# Mutating a nanobody against MESH1

A glutamine on one helix of our target sat where all three loops of a nanobody met. That target was MESH1, a guanosine-3',5'-bis(diphosphate) 3'-pyrophosphohydrolase. Every structure and outcome here was computed, and none came from an assay.

The target: MSSDAVLLLETVNFAAEKHRNQRRKDPDKTPYINHPIGVARILSHEGGVTDIQVLQAALLHDTVEDTDTSPAELEEKFGSVVAGIVQEVTDDKSLPKQERKRQQVEHAPHCSHQAKLVKLADKLYNLRDLNRCTPTGQDL

The starting nanobody: QLQLVESGGGLVQAGGSMRLSCAASRNIDRYYMGWHRQAPGKQRELVAKIGWTSATYADSVKGRFTISRDNTKNTVYLQMNSLKVEDTAVYYCAAGWYGGRFDYWGQGTQVTVSS

The predicted pose of the binder on its target:
């Protein structure tokens, strides 16, 4: 079995490769990889989260949404639990906006504890990042 | 919306085999797919669930049933071997985006196992 440190390094390496050419929309064009790392750090450092699968999901949470990564690739490399958490935090963009919102409300009481942690850390990171640096050309 | 249609059910002798199919009306690549069954007077129960590469099974069917998917045909299968009378039920195909619940359901296909 791989140690947690090895698993985290392999996970961040995968995410860094997938986000290699992606930038945040702040004026500094921060490398995108800082976001999933920051989300995972909020969970571990501030949240006391030691569940390796939650931390891996935080590192991977935008790979399917923002890159050519498939859920099959995540499941194959990181297992069903991690891929499932990432799926839970990824919207079905094949649906109209109204239907997406309705399904989010219907899913909320069934959302796993693990996925809730990732979602909360993601929101916290983004709110703090907005205070630090307003995104270029966006109204928020 | 996603529509699911089951086929392949019917009457089979105990010890026999049967394959159910579930045709989806659109692409299912990103969906969890599953088979549930409901025997007379009983609650609907999960039989098998498949993510993208891995599957899980109810204890009562492990080693006898195999779920699979062919995304190029938008189709999910349930191969049922070594059938028992207690496998008699209406079998439902289901799909969901979230792994803990299914949002889309077929109308079901009857499987009857006679001794």
């Amino acid at each position: 079995m791989s140690s947690d440190a090895v698993l985290l390094l392999e996970t961040v390496n995968f995410a860094a490769e997938k986000h290699r050419n992606q930038r945040r929309k702040d004026p500094d064009k921060t490398p995108y990889i800082n976001h999933p790392i920051g989300v995972a750090r909020i969970l571990s450092h501030e949240g006391g989260v030691t569940d390796i699968q939650v931390l891996q999901a935080a590192l991977l949470h935008d790979t399917v949404e923002d890159t050519d990564t498939s859920p099959a690739e995540l499941e194959e490399k990181f297992g069903s639990v991690v891929a499932g958490i990432v799926q839970e935090v990824t919207d079905d963009k094949s649906l109209p906006k109204q239907e997406r919102k309705r399904q989010q409300v219907e899913h909320a009481p069934h959302c796993s504890h693990q996925a809730k942690l990732v979602k909360l850390a993601d929101k916290l990171y983004n709110l703090r990042d907005l205070n630090r640096c307003t995104p270029t050309g966006q109204d928020l | 919306q996603l529509q699911l249609v089951e086929s392949g059910g019917g009457l089979v002798q105990a010890g026999g085999s049967m394959r159910l199919s579930c045709a989806a009306s659109r692409n299912i690549d990103r969906y969890y797919m599953g088979w549930h069954r409901q025997a007379p007077g009983k609650q609907r129960e999960l039989v098998a669930k498949i993510g993208w590469t891995s599957a899980t099974y109810a204890d009562s069917v492990k080693g006898r049933f195999t779920i699979s998917r062919d995304n190029t045909k938008n189709t999910v299968y349930l191969q049922m071997n070594s059938l028992k009378v207690e496998d008699t039920a209406v079998y439902y195909c289901a799909a969901g985006w979230y792994g803990g619940r299914f949002d889309y359901w077929g109308q079901g296909t009857q499987v009857t196992v006679s001794s």

Numbered sequentially along each chain, rather than by an antibody scheme, that glutamine was target Gln87. The binder reached it through Arg30 in CDR1, Trp52 in CDR2 and Trp97 in CDR3. Each mutant was compared with its parent, the best design up to that point.

## p.Arg30Phe + p.Tyr31Trp

Under these CDR1 mutations, predicted affinity moved sharply downward. Binder Arg30 had rested on target Pro71, and binder Tyr31 had hydrogen-bonded to target Asp92. Losing that hydroxyl may have mattered, but the mutant gave no reliable pose to inspect. The parent stayed.

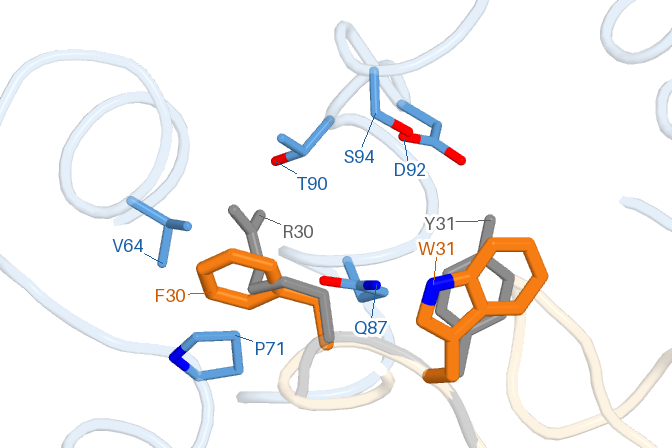
p.Arg30Phe + p.Tyr31Trp laid onto the parent's pose near target Pro71, Gln87 and Asp92, with old side chains gray, new ones orange and target residues blue. These views use one predicted model apiece and draw its polar contacts as dashes; the text follows the consensus of the predictions, so the two can differ.

## p.Ser54Tyr + p.Trp97Ser

Following this pair, the target was predicted to be bound far worse, and the mutant was dropped. Binder Ser54 had hydrogen-bonded to target Glu75 and Ser80, while binder Trp97 had lain across target Gln87, Thr90, Asp91 and Asp92. Serine could hardly cover that surface, though either mutation might explain why no dependable pose emerged.

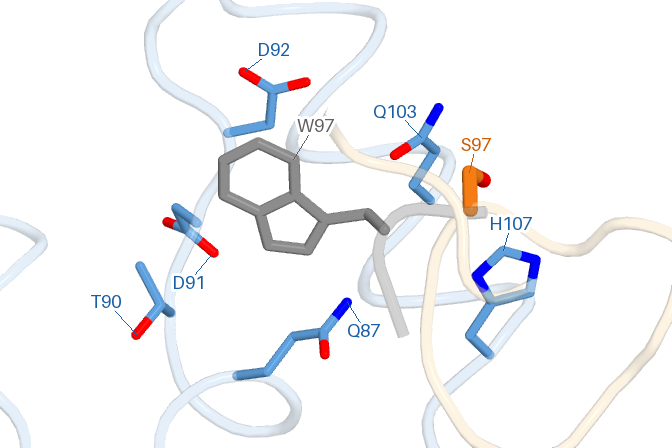
p.Trp97Ser beside target Gln87, Thr90, Asp91 and Asp92.

## p.Arg30Phe + p.Trp52Phe

As a result of these mutations, predicted affinity was gained, giving us a new parent. Binder Phe30 kept target Pro71 and the backbone bond to Gln87, and added Val64, a plausible partner for a nonpolar ring. Binder Phe52 held target Pro71, Ala72, Glu75 and Gln87 but released Ala83.

Elsewhere, binder Ser54 and Trp97 lost some hydrogen bonding. Better hydrophobic fit perhaps outweighed that, although neither phenylalanine could take sole credit.

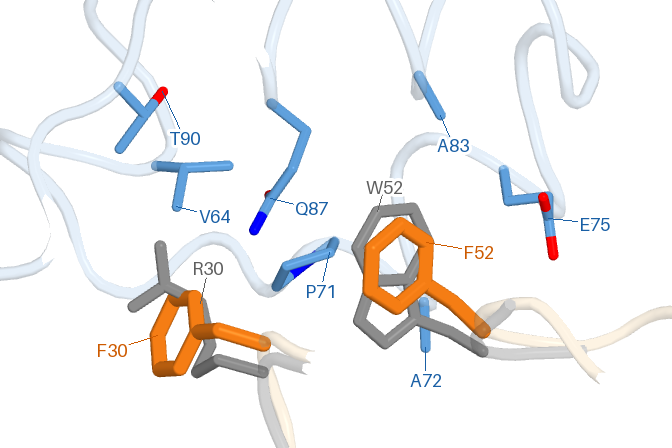
p.Arg30Phe + p.Trp52Phe with target Val64, Pro71, Glu75 and Gln87.

## p.Tyr98Met

Here was the call for this CDR3 mutation: predicted binding was flat. Binder Tyr98 had leaned on target Glu88 and His107; methionine kept both and reached His110. A flexible chain apparently served about as well as the ring, and the parent was retained.

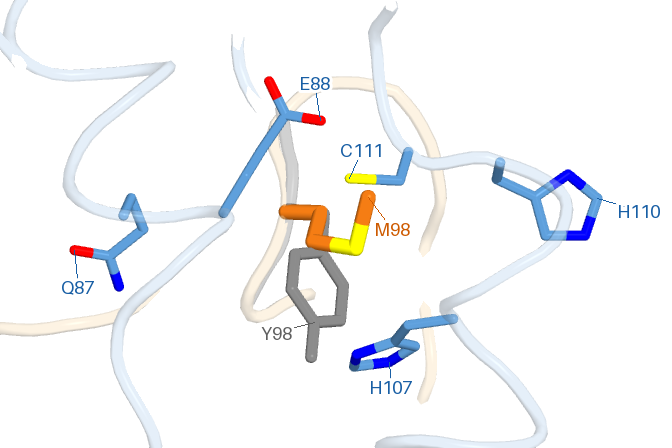
p.Tyr98Met among target Glu88, His107 and His110.

## p.Arg101Pro

Under this mutation, computed affinity fell steeply, and it was discarded. Binder Arg101, in CDR3, had lain against target His110. Proline, with its restricted backbone and missing amide hydrogen, may have distorted the loop; the complex could not be placed with confidence.

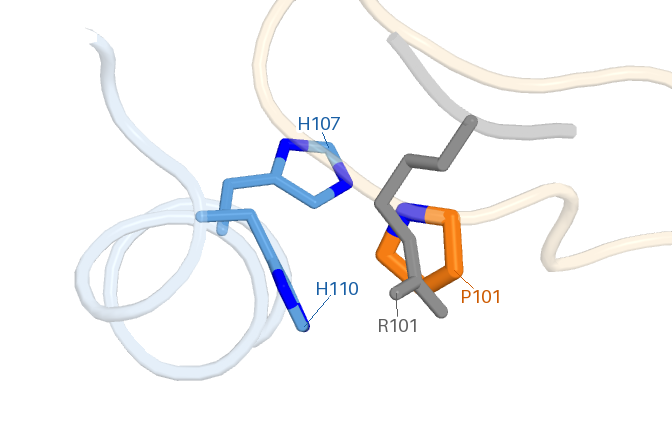
p.Arg101Pro near target His107 and His110.

## p.Phe52Met + p.Tyr104Ser

Following these mutations, the target was expected to be held far more weakly, so the parent stood. Gone were the binder ring against target Pro71 and Ala72 and the CDR3 tyrosine that hydrogen-bonded to target Gln103. Methionine lacked the flat face and serine the reach. Without a trustworthy pose, both remained suspects.

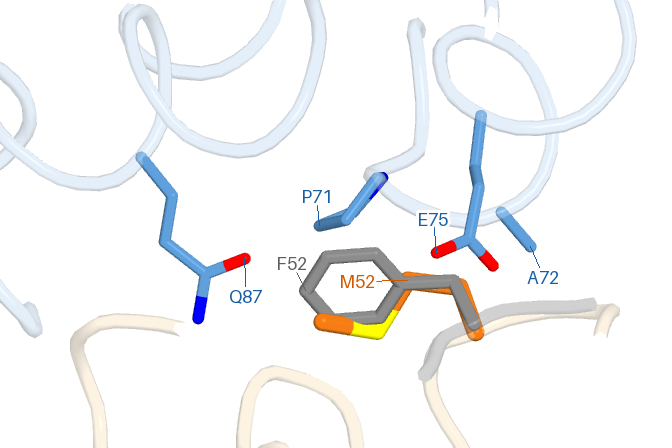
p.Phe52Met facing target Pro71, Ala72, Glu75 and Gln87.

## p.Phe52Asn + p.Arg101Gln

As a result of this pair, much predicted affinity was lost, along with any credible pose, and the parent remained. Small, polar asparagine seemed a poor replacement for the ring on target Pro71 and Ala72, but the binder's contact with target His110 had been mutated too.

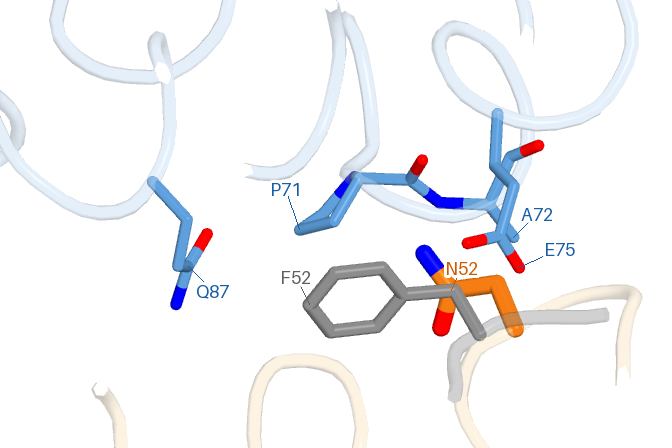
p.Phe52Asn laid onto the parent's pose by target Pro71, Ala72, Glu75 and Gln87.

## p.Phe52Tyr + p.Tyr98Ser

The call here was that predicted binding was far down, with the pose unresolved and the mutant set aside. The added hydroxyl might have crowded the target surface around Glu75, or serine might have been too short to reach target Glu88 and His107. The pair could not distinguish those ideas.

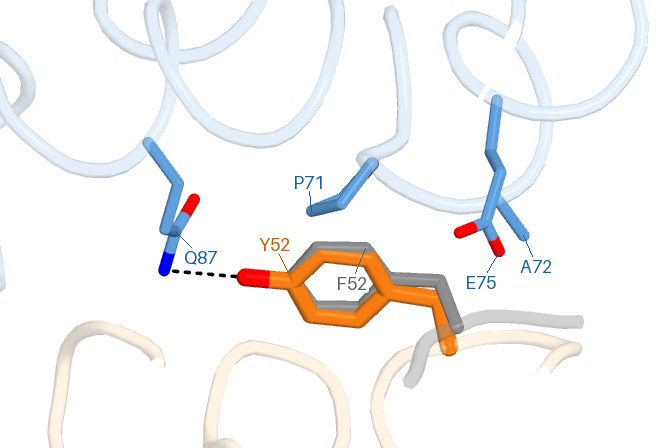
p.Phe52Tyr against target Pro71, Ala72, Glu75 and Gln87.

## p.Ser54Tyr + p.Trp97Arg

Under these mutations, modelled affinity dropped a long way, and neither was kept. Binder Tyr54 added packing against target Glu75. Binder Arg97 still hydrogen-bonded to target Gln87 and Thr90, but the indole's broad packing vanished, as did a bond from binder Arg26 to target Ser94. Hydrogen bonds apparently could not replace the ring, although Tyr54 may have shared the blame.

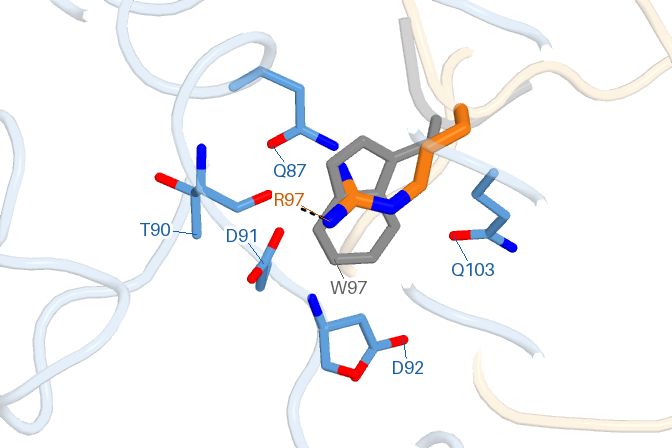
p.Trp97Arg with target Gln87, Thr90, Asp91 and Asp92.

## p.Phe30Ile + p.Gly51Leu

Following this pair, predicted binding was far worse than the parent's, which stayed in place. Binder Ile30 left target Val64 and Pro71 for Asp92. In CDR2, where glycine had only grazed target Glu75, leucine pressed on it and on target Ser80.

The pose shifted. Binder Arg26 gained a salt bridge to target Asp92, but binder Trp97 lost its bonds to the target backbone at Gln87 and Thr90. The new contacts seemingly came at the expense of better ones.

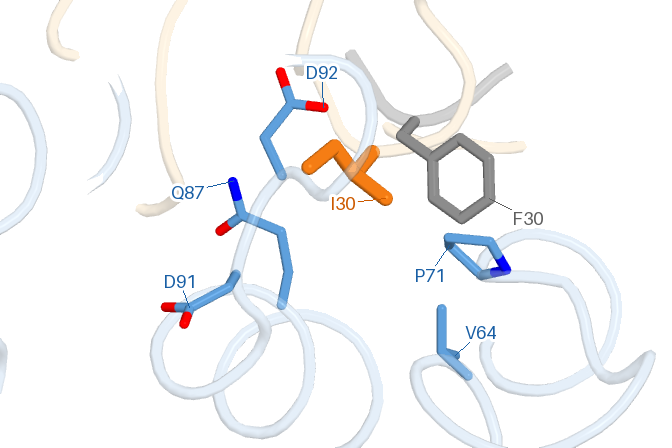
p.Phe30Ile near target Val64, Pro71, Gln87 and Asp92.

## p.Arg101Gln

As a result of this mutation, predicted affinity was neither gained nor lost, and the parent continued. The binder traded packing on target His110 for packing and a hydrogen bond at target His107. The positive charge therefore looked dispensable, which pointed toward binder Asn52 as the trouble in the earlier pair.

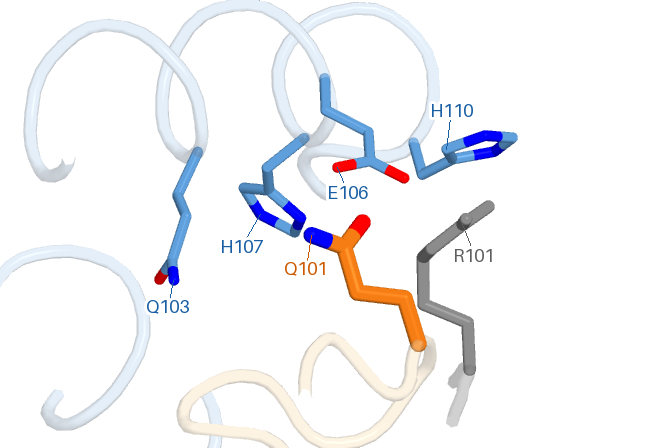
p.Arg101Gln beside target Glu106, His107 and His110.

## p.Trp97Glu

Here was the call: computed binding was far down, and the mutant was rejected. No convincing pose formed. Glutamate removed the indole and probably brought negative charge near target Asp91 and Asp92. This time the loss belonged to binder position 97 alone.

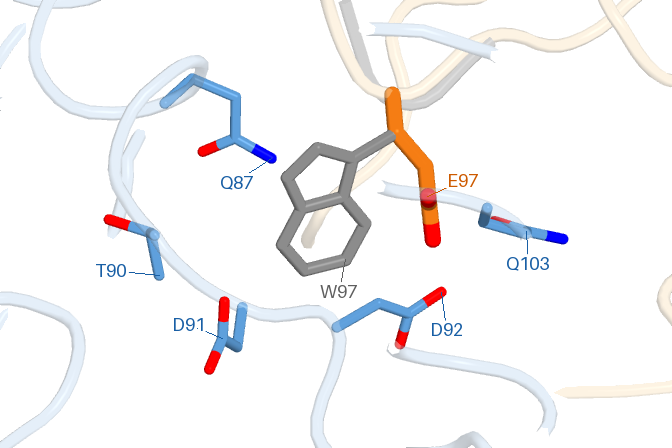
p.Trp97Glu laid onto the parent's pose at target Gln87, Thr90, Asp91 and Asp92.

## p.Tyr98Met + p.Gly100Ser

Under these CDR3 mutations, predicted affinity moved upward, and both were carried forward. Binder Met98 again added target His110 to Glu88 and His107. Binder Ser100 just brushed that same His110, where glycine had made no stable contact.

Because methionine alone had been neutral, serine appeared to make the difference, by itself or in combination. So faint a contact did not explain the gain; perhaps replacing glycine steadied the loop.

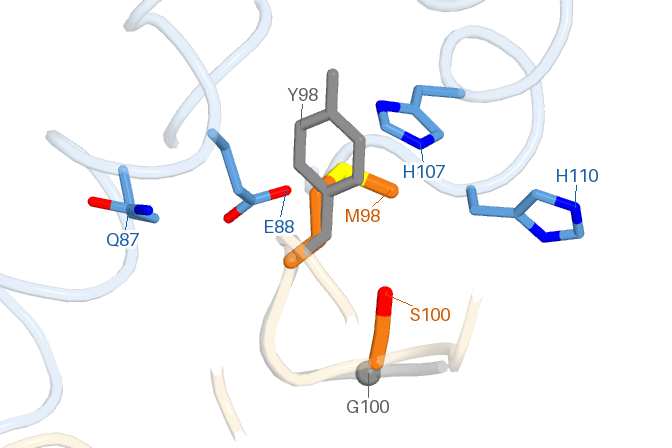
p.Tyr98Met + p.Gly100Ser with target Glu88, His107 and His110.

## p.Arg101Pro on the Met98 and Ser100 parent

Following this mutation, the target was predicted to be bound far worse, and proline was left behind. In this parent, binder Arg101 had touched target His107 and His110 and hydrogen-bonded to the latter. The pose again became uncertain, consistent with a loop that could not accommodate proline.

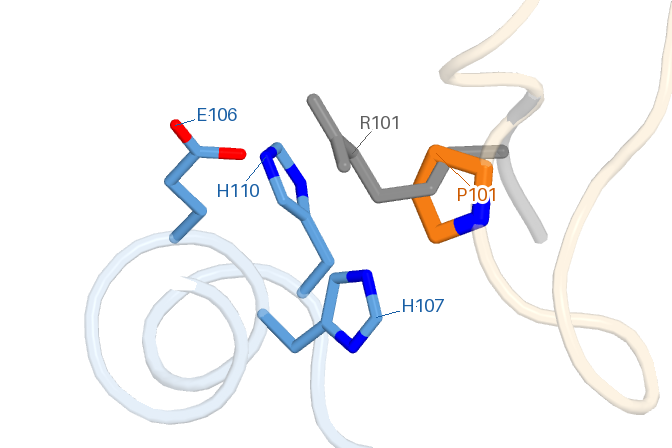
p.Arg101Pro laid onto the parent's pose near target Glu106, His107 and His110.

## p.Arg101Ile

As a result of this mutation, predicted affinity was gained, and it was kept. Binder Ile101 retained only the packing against target His110, while binder Ser100 gained a hydrogen bond to that histidine's backbone. A compact, branched side chain may have seated the loop better than arginine did.

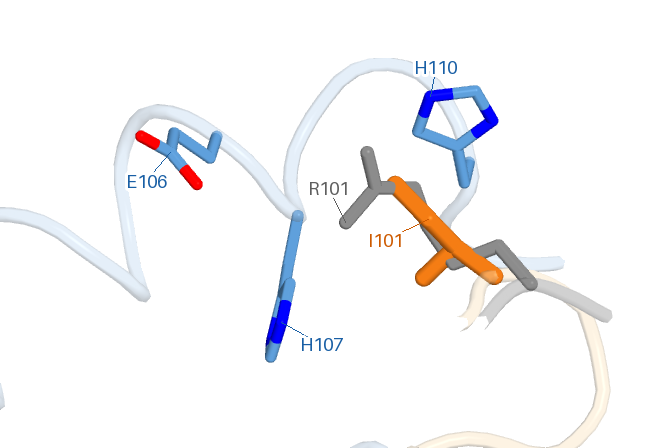
p.Arg101Ile beside target Glu106, His107 and His110.

## What the predictions favored

The best design carried p.Arg30Phe + p.Trp52Phe + p.Tyr98Met + p.Gly100Ser + p.Arg101Ile. Its interface was confidently modelled, and its predicted binding was far better than the starting nanobody's.

Its sequence: QLQLVESGGGLVQAGGSMRLSCAASRNIDFYYMGWHRQAPGKQRELVAKIGFTSATYADSVKGRFTISRDNTKNTVYLQMNSLKVEDTAVYYCAAGWMGSIFDYWGQGTQVTVSS

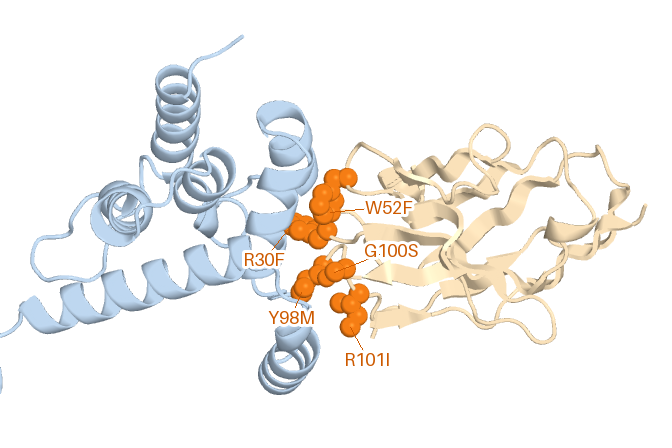
The whole final complex, with the target pale blue, the binder pale orange and side chains differing from the start as orange spheres.

So what did MESH1 want? The predictions favored tryptophan at binder position 97, spread over target Gln87, Thr90, Asp91 and Asp92, and phenylalanines at binder positions 30 and 52, tested together, around target Pro71. Near target His110, they favored the binder's flexible Met98, small polar Ser100 and hydrophobic Ile101. Binder hydroxyls supplied further hydrogen bonds, never tested singly: Tyr31 to target Asp92, Thr53 and Ser54 to target Glu75, and Tyr104 to target Gln103.

In the binder, the predictions argued against proline at 101 and glutamate at 97. Less certainly, because the mutations came in pairs, they disfavored serine or arginine at 97, added bulk at 31, 51 or 54, and replacing either phenylalanine.